Q: How does a small protein grip a helical surface where greasy patches sit among charged side chains? It has to cover the nonpolar parts without stranding a charge. The target is the replicative helicase inhibitor G39P N-terminal domain-containing protein, and the binder is a 94-residue minibinder.

Target: MRLTETGALLALISAYDNRNFNEETTAAWYDLLSPYTLAEAKHAVKKHYSETRDWLMPADVLRIIKTERRTRLAKVETIVPSRADMTDTAAELATTKALSKAIASGQLTPEQYGDYLRSDTPWSTYRRGILALKGAA

Starting binder: NSNHSGELPDWFIAAAAFALVADDASPEEIIAYIEQLAEAIRAAESVTEEQKQAVLSLAEQIIDVLEADEIDYERYDELEDRLIDALDPVYRSQ

In silico complex, binder last:
Amino acid sequence: MRLTETGALLALISAYDNRNFNEETTAAWYDLLSPYTLAEAKHAVKKHYSETRDWLMPADVLRIIKTERRTRLAKVETIVPSRADMTDTAAELATTKALSKAIASGQLTPEQYGDYLRSDTPWSTYRRGILALKGAA
Amino acid sequence: NSNHSGELPDWFIAAAAFALVADDASPEEIIAYIEQLAEAIRAAESVTEEQKQAVLSLAEQIIDVLEADEIDYERYDELEDRLIDALDPVYRSQ
Repeated sequence: MRLTETGALLALISAYDNRNFNEETTAAWYDLLSPYTLAEAKHAVKKHYSETRDWLMPADVLRIIKTERRTRLAKVETIVPSRADMTDTAAELATTKALSKAIASGQLTPEQYGDYLRSDTPWSTYRRGILALKGAA
Repeated sequence: NSNHSGELPDWFIAAAAFALVADDASPEEIIAYIEQLAEAIRAAESVTEEQKQAVLSLAEQIIDVLEADEIDYERYDELEDRLIDALDPVYRSQ
């Protein structure tokens, strides 16, 4: 996540526990959370405050995100592109990385990944289909 | 305010509010947040004219996508990413 997105997360946290935050607080949380998505971090904050009254620290958010990423990745044996994305080694590696990130972060479900492979379509095309369905709801 | 050394600027607060809802809010709500961000960027004294134009151009393009009869959500997602990426250098340049 970017610095602005860390500010968004802290605004969400403040809605639960009324904490104040400033430039220094935002920078400190950004330093730890920058490798992860805002969507994952928002979910982790909501999960934490649905289960406990304990004061939320960055370690709590990181623990939830890392546990959920590991769980999502464990549901797939090997992440491979569809045949449509196997045009050359660079395209294959880039697509495999994008699929791994999408699966780990929860943007792509195991069912959707199976459908992508069976569709024999490029990831860029399949991803557009997912985004169009999200907007129709 | 006398004890608020290191306070976040108004445009950053507006940008954070947009980023919080960018994936979940309706097109109309997202437009309202982007218009508030654009107003806050225009009013910002410590932001260069070049940085303002970069942010305002992206904000206008997002509004145009969201006001279309058929919303191109891949284009929106790309523009949203570019807008948030453009804001980090603005903050750090202060």

A: Every structure and outcome here is a computed prediction, not an assay result. The binder meets the target mainly through helices 1 and 4 and nearby loops. Each variant carries one swap in the binder and is compared with the baseline, the best design so far.

Q: Tell me what D77Y does to affinity for the target.

A: Raises it, in the prediction. On helix 4, D77 forms a salt bridge with the target's R127. Tyrosine gives that up and lies against the target's L131, K134 and G135. Covering this patch with a ring seems worth more than the charge pair. D77Y joins the baseline.

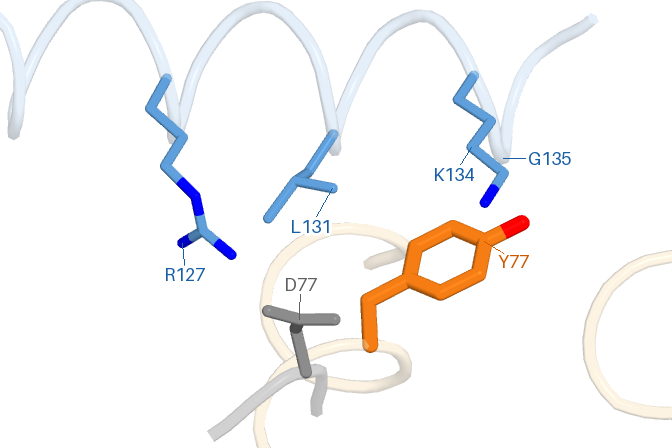
D77Y beside the target's R127, L131, K134 and G135, with the old side chain gray, the new one orange and target residues blue. These views use one predicted model apiece and draw its polar contacts as dashes; only those that persist from model to model count as bonds in the text.

Q: Would L87F disrupt binding to the target?

A: No, it enhances predicted binding. Both side chains reach from helix 4 to the target's T4, but with phenylalanine the binder's D88 gains hydrogen bonds to T4's side chain and backbone. The larger ring may seat this region better, although the binder's F12 loses some contact. L87F is kept.

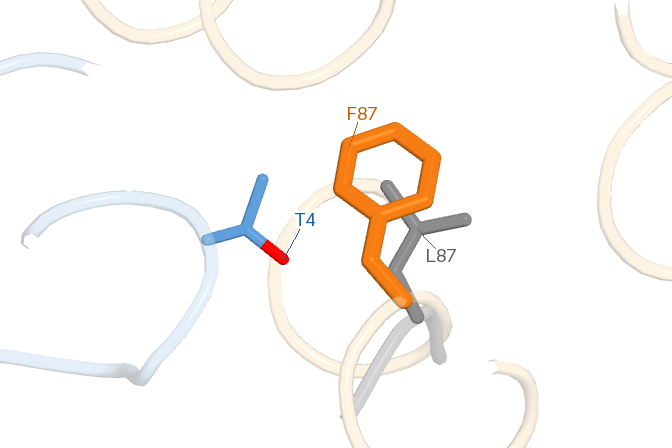
L87F with the target's T4.

Q: Evaluate L8F: better binder, worse binder, or equivalent?

A: A much worse binder, as modelled. The binder's loop residue L8 rests against the target's F21, N22 and E23. Phenylalanine keeps these and adds T26, but the backbone hydrogen bond from the binder's G6 to the target's E23 disappears. The extra bulk may displace the loop. L8 stays.

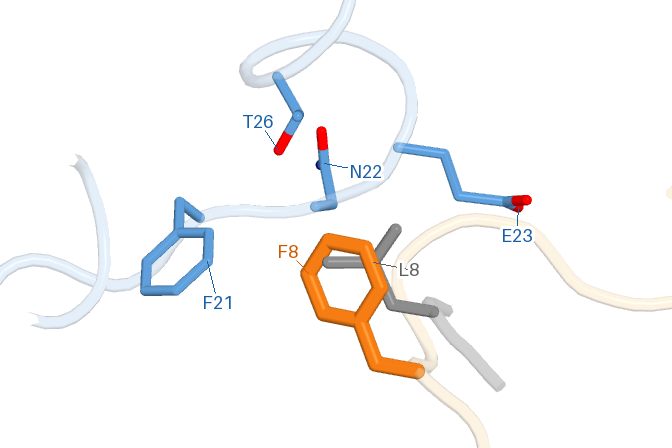
L8F with the target's F21, N22, E23 and T26.

Q: I only have budget for variants that improve binding. Does L20Q qualify?

A: It doesn't; predicted binding drops sharply. On helix 1, L20 touches the target's A8, L12 and K42, and its backbone hydrogen-bonds to K42. Glutamine retains only A8, and the binder's D24 loses its salt bridge with K42. A polar amide probably suits this greasy spot poorly.

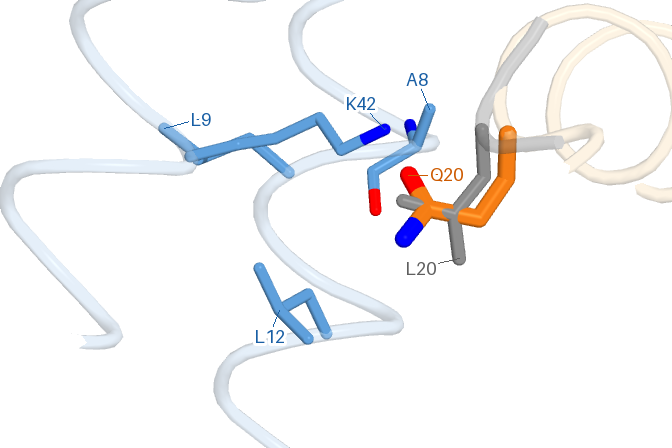
L20Q with the target's A8, L9, L12 and K42.

Q: Tell me what L20I does to affinity.

A: Lowers it greatly, by the prediction. Isoleucine preserves the contacts with the target's A8 and K42, hydrogen bond included, but misses its L12. Being nonpolar is apparently not enough: isoleucine branches nearer the backbone and may lack leucine's fit. The baseline keeps L20.

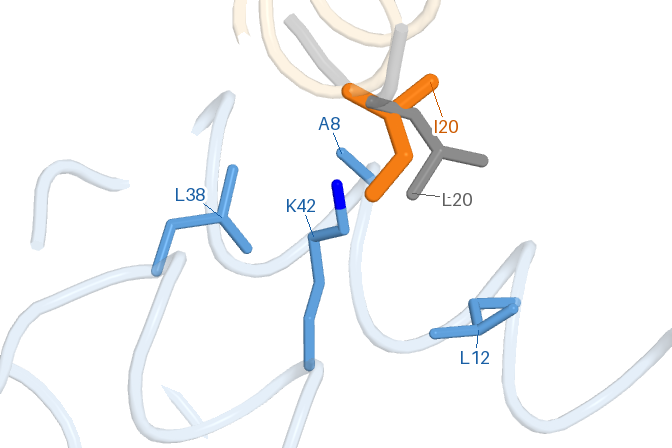
L20I with the target's A8, L12, L38 and K42.

Q: Would D85N disrupt binding?

A: Yes, predicted binding weakens. D85, on helix 4, forms a salt bridge with the target's R2. Asparagine still touches and hydrogen-bonds to R2, but it is neutral, and the binder's D81 loses its own hold on that arginine. The negative charge seems to matter, and D85 stays.

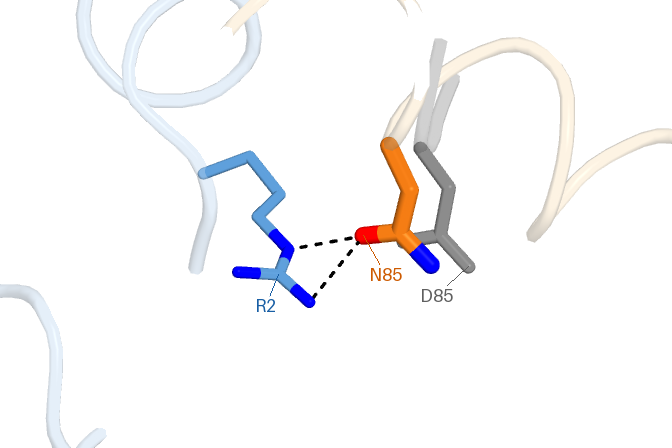
D85N with the target's R2.

Q: Evaluate E74V: better, worse, or equivalent?

A: A better binder, as computed. On helix 4, E74 touches the target's R128 and forms a salt bridge with it. Valine nestles against the target's R128, L131 and A132, while the binder's E78 takes over the salt bridge. The likely benefit is added nonpolar contact with the arginine still paired. E74V enters the baseline.

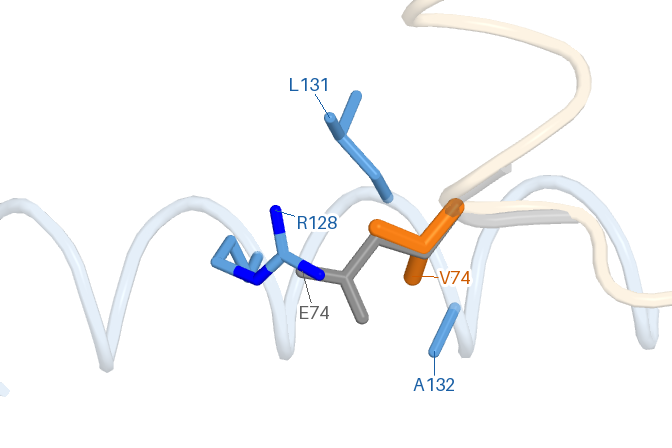
E74V with the target's R128, L131 and A132.

Q: Does Y73W earn a place in a budget reserved for improvements?

A: It doesn't; predicted binding is about flat. Y73, on helix 4, lies against the target's G135 and A136. Tryptophan stays on G135 and hydrogen-bonds to its backbone, but leaves A136. The gain and loss may cancel, and the baseline keeps tyrosine.

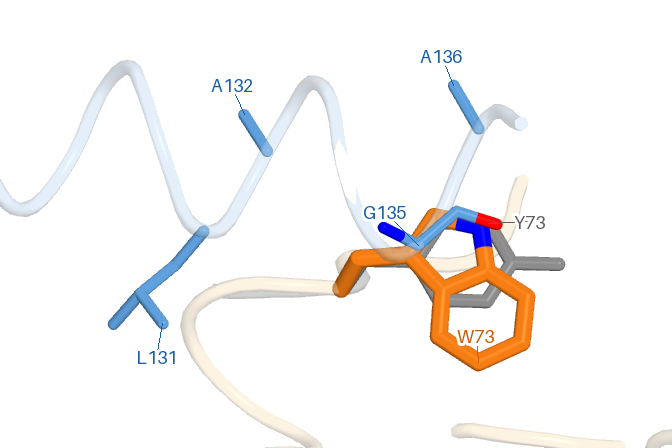
Y73W with the target's L131, A132, G135 and A136.

Q: Tell me what A16G does to affinity.

A: Lowers it steeply, in the model. A16 sits on helix 1, close against the target's G7 and A8, whereas glycine only grazes its T4 and A8. Removing the methyl group probably leaves a gap, and glycine's flexibility may loosen the helix too. Alanine stays.

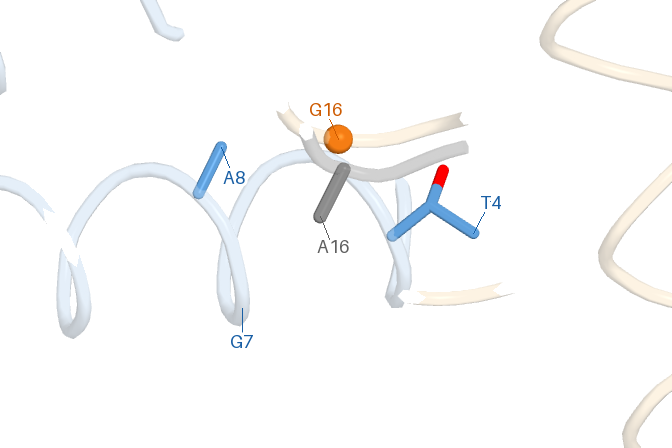
A16G with the target's T4, G7 and A8.

Q: Would A19E disrupt binding?

A: No, predicted binding looks about the same. A19, on helix 1, only brushes the target's E5, A8 and L38. Glutamate reaches the target's T4 and E5, hydrogen-bonding to the former and to the latter's backbone. However, the binder's D24 loses its salt bridge with the target's K42, which may offset that. The swap is not kept.

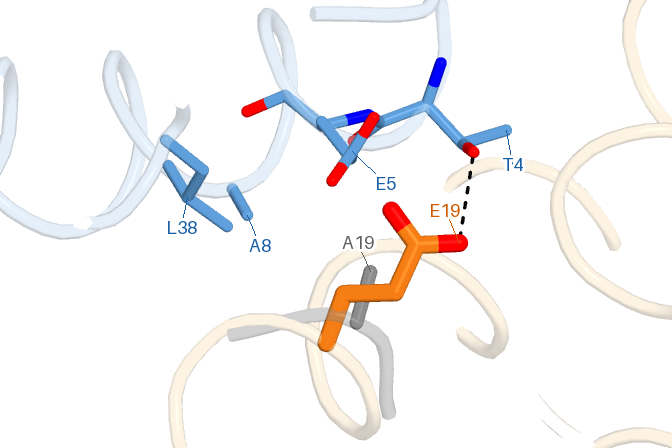
A19E with the target's T4, E5, A8 and L38.

Q: Evaluate F12Y: better, worse, or equivalent?

A: Far worse, the prediction says. F12, on helix 1, presses against the target's L3 and T4. Tyrosine keeps both and hydrogen-bonds to the backbone of the target's L3 and G7, yet the binder's A16 and D88 lose contacts. Making room for the hydroxyl may shift the surrounding interface. F12 stays.

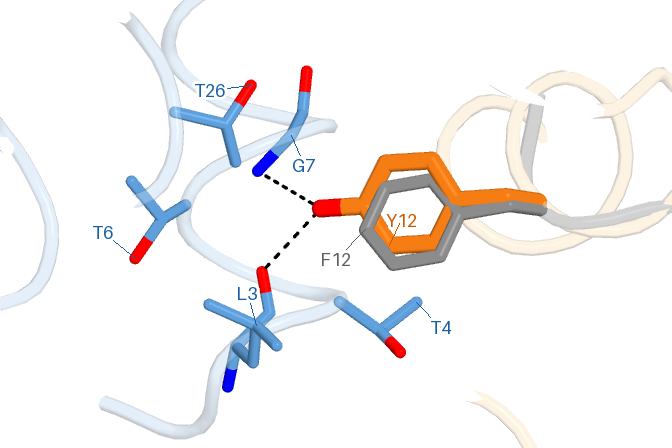
F12Y with the target's L3, T4, T6, G7 and T26.

Q: With money only for tighter binders, does Y77E qualify?

A: It doesn't; predicted binding goes down. Glutamate still touches the target's L131 and makes a salt bridge with its K134, but loses tyrosine's contact with G135. The binder's Y73 also leaves the target's A136. A charge pair again seems a poor substitute for the ring.

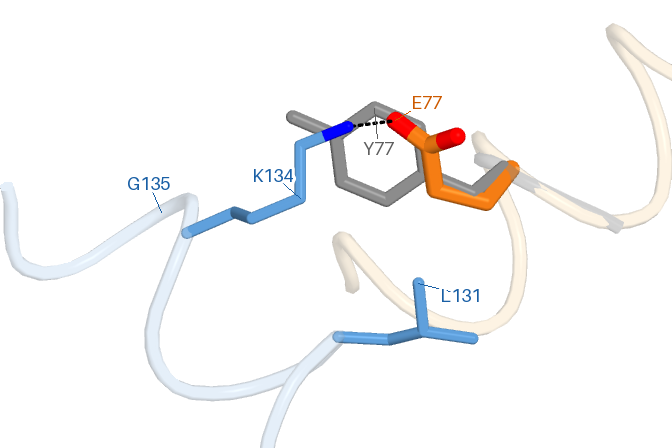
Y77E with the target's L131, K134 and G135.

Q: Tell me what Y77L does to affinity.

A: Lowers it, as modelled. Of the target's L131, K134 and G135, leucine reaches only L131, and the binder's D23 loses its salt bridge with K134. This suggests that tyrosine offers breadth as well as a nonpolar surface. It stays in the baseline.

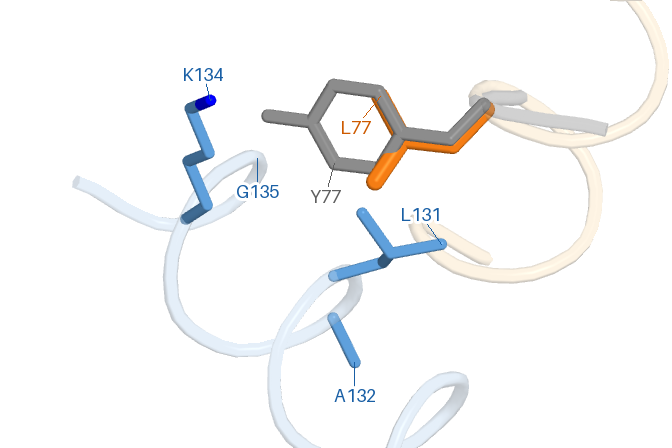
Y77L with the target's L131, A132, K134 and G135.

Q: Would D81Y disrupt binding?

A: Yes, the prediction has binding weakened. D81, on helix 4, holds the target's R2 through a salt bridge and a backbone hydrogen bond. Tyrosine finds no lasting partner, and the binder's D88 loses its hydrogen bonds to the target's T4. The ring apparently has no patch to cover here, so D81 stays.

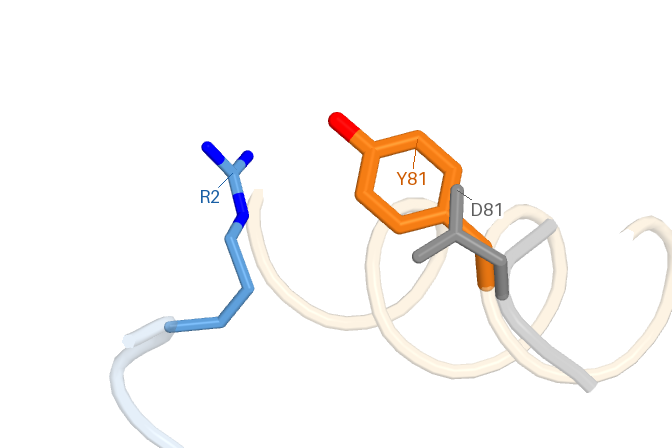
D81Y with the target's R2.

Q: Evaluate Y77N: better, worse, or equivalent?

A: A worse binder, by the prediction. Asparagine touches the target's L131 and hydrogen-bonds to its backbone, but falls short of K134 and G135. Like the other replacements for this tyrosine, it covers less of the patch, which probably explains the loss. Y77 remains.

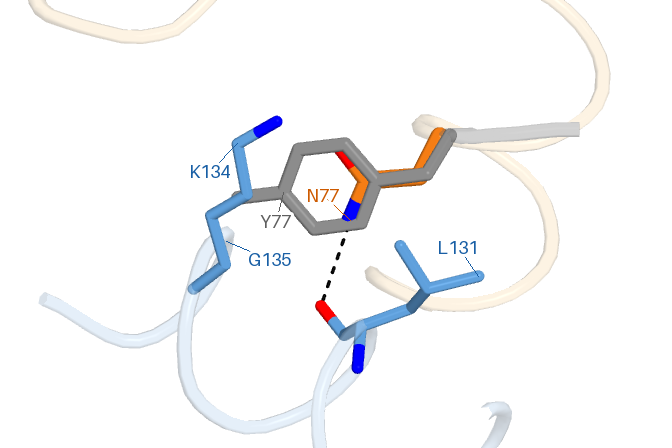
Y77N with the target's L131, K134 and G135.

Q: My budget covers only gains in binding. Does F12I qualify?

A: It doesn't; predicted binding falls a long way. Isoleucine loses the target's L3 and T4 and merely skims its E23. The backbone hydrogen bond between the binder's G6 and that glutamate also goes. A shorter, branched side chain seems unable to fill the ring's space, and F12 is retained.

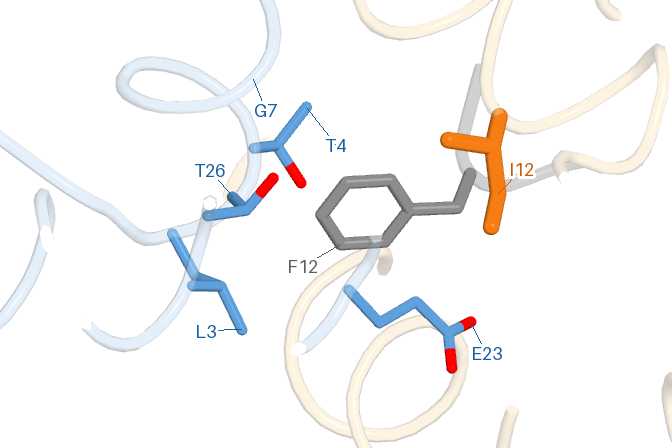
F12I with the target's L3, T4, G7, E23 and T26.

Q: Tell me what I84L does to affinity.

A: Leaves it roughly unchanged, as computed. On helix 4, I84 touches the target's R2 and E5, while leucine touches only R2. This position appears to tolerate either shape, though the contacts don't show why. The baseline keeps isoleucine.

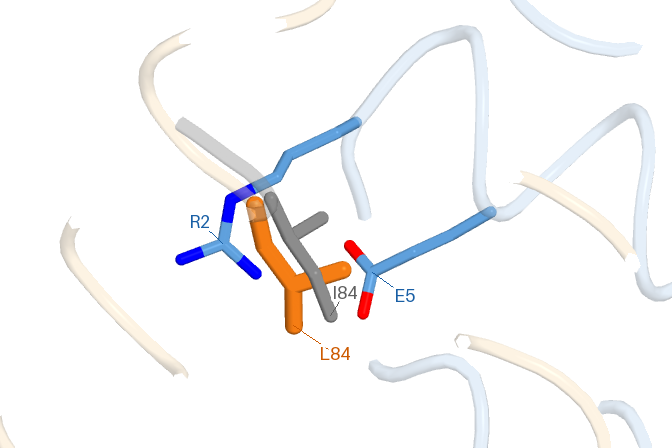
I84L with the target's R2 and E5.

Q: Would F12L disrupt binding?

A: Yes, severely, according to the prediction. Phenylalanine rests on the target's L3 and T4, but with leucine the binder has no reliable modelled placement, so its contacts can't be read. Together with tyrosine and isoleucine, this suggests a space closely matched to phenylalanine, which stays.

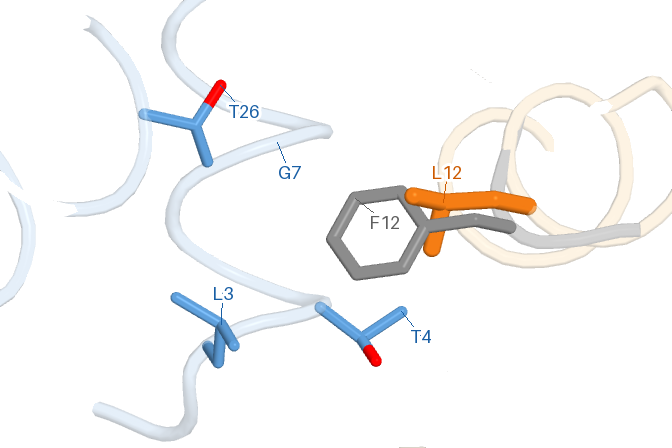
F12L with the target's L3, T4, G7 and T26.

Q: Which design comes out best overall?

A: The one carrying D77Y, L87F and E74V. It is predicted to bind far better than the starting design, with a confidently modelled interface.

Final binder: NSNHSGELPDWFIAAAAFALVADDASPEEIIAYIEQLAEAIRAAESVTEEQKQAVLSLAEQIIDVLEADEIDYVRYYELEDRLIDAFDPVYRSQ

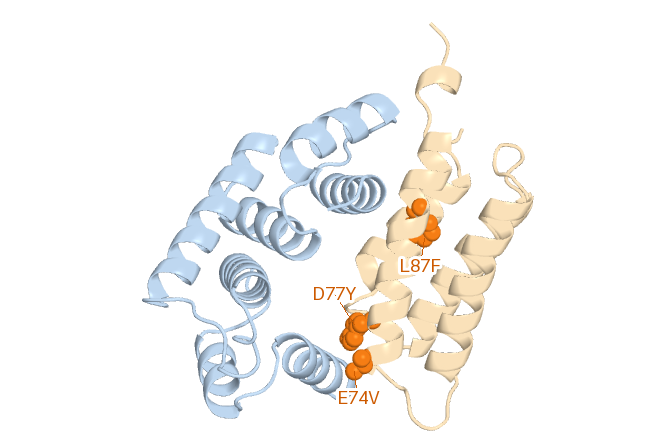
The whole final complex, with the target pale blue, the binder pale orange and side chains that differ from the start as orange spheres.

Q: So what does this target want from a binder?

A: The predictions favor closely fitted nonpolar side chains on the binder's helix 1 and the loop before it. That means L8 against the target's F21 to E23, F12 on its L3 and T4, A16 on its G7 and A8, and L20 reaching its A8, L12 and K42.

On helix 4, they favor compact, nonpolar V74 and broad, aromatic Y77 over the target's helix from R128 to G135, with F87 at its T4. Acidic residues complete the interface: the binder's D81 and D85 pair with the target's R2, E78 with R128, D24 with K42 and D23 with K134, while the binder's D88 hydrogen-bonds to the target's L3 and T4.

Binder positions 19, 73 and 84 tolerate the swaps tried. The predictions argue against changing size, shape or polarity at 8, 12, 16 and 20, giving up the ring at 77, or removing the charge at 81 or 85. A new hydrogen bond or salt bridge is not expected to help when it costs a close fit.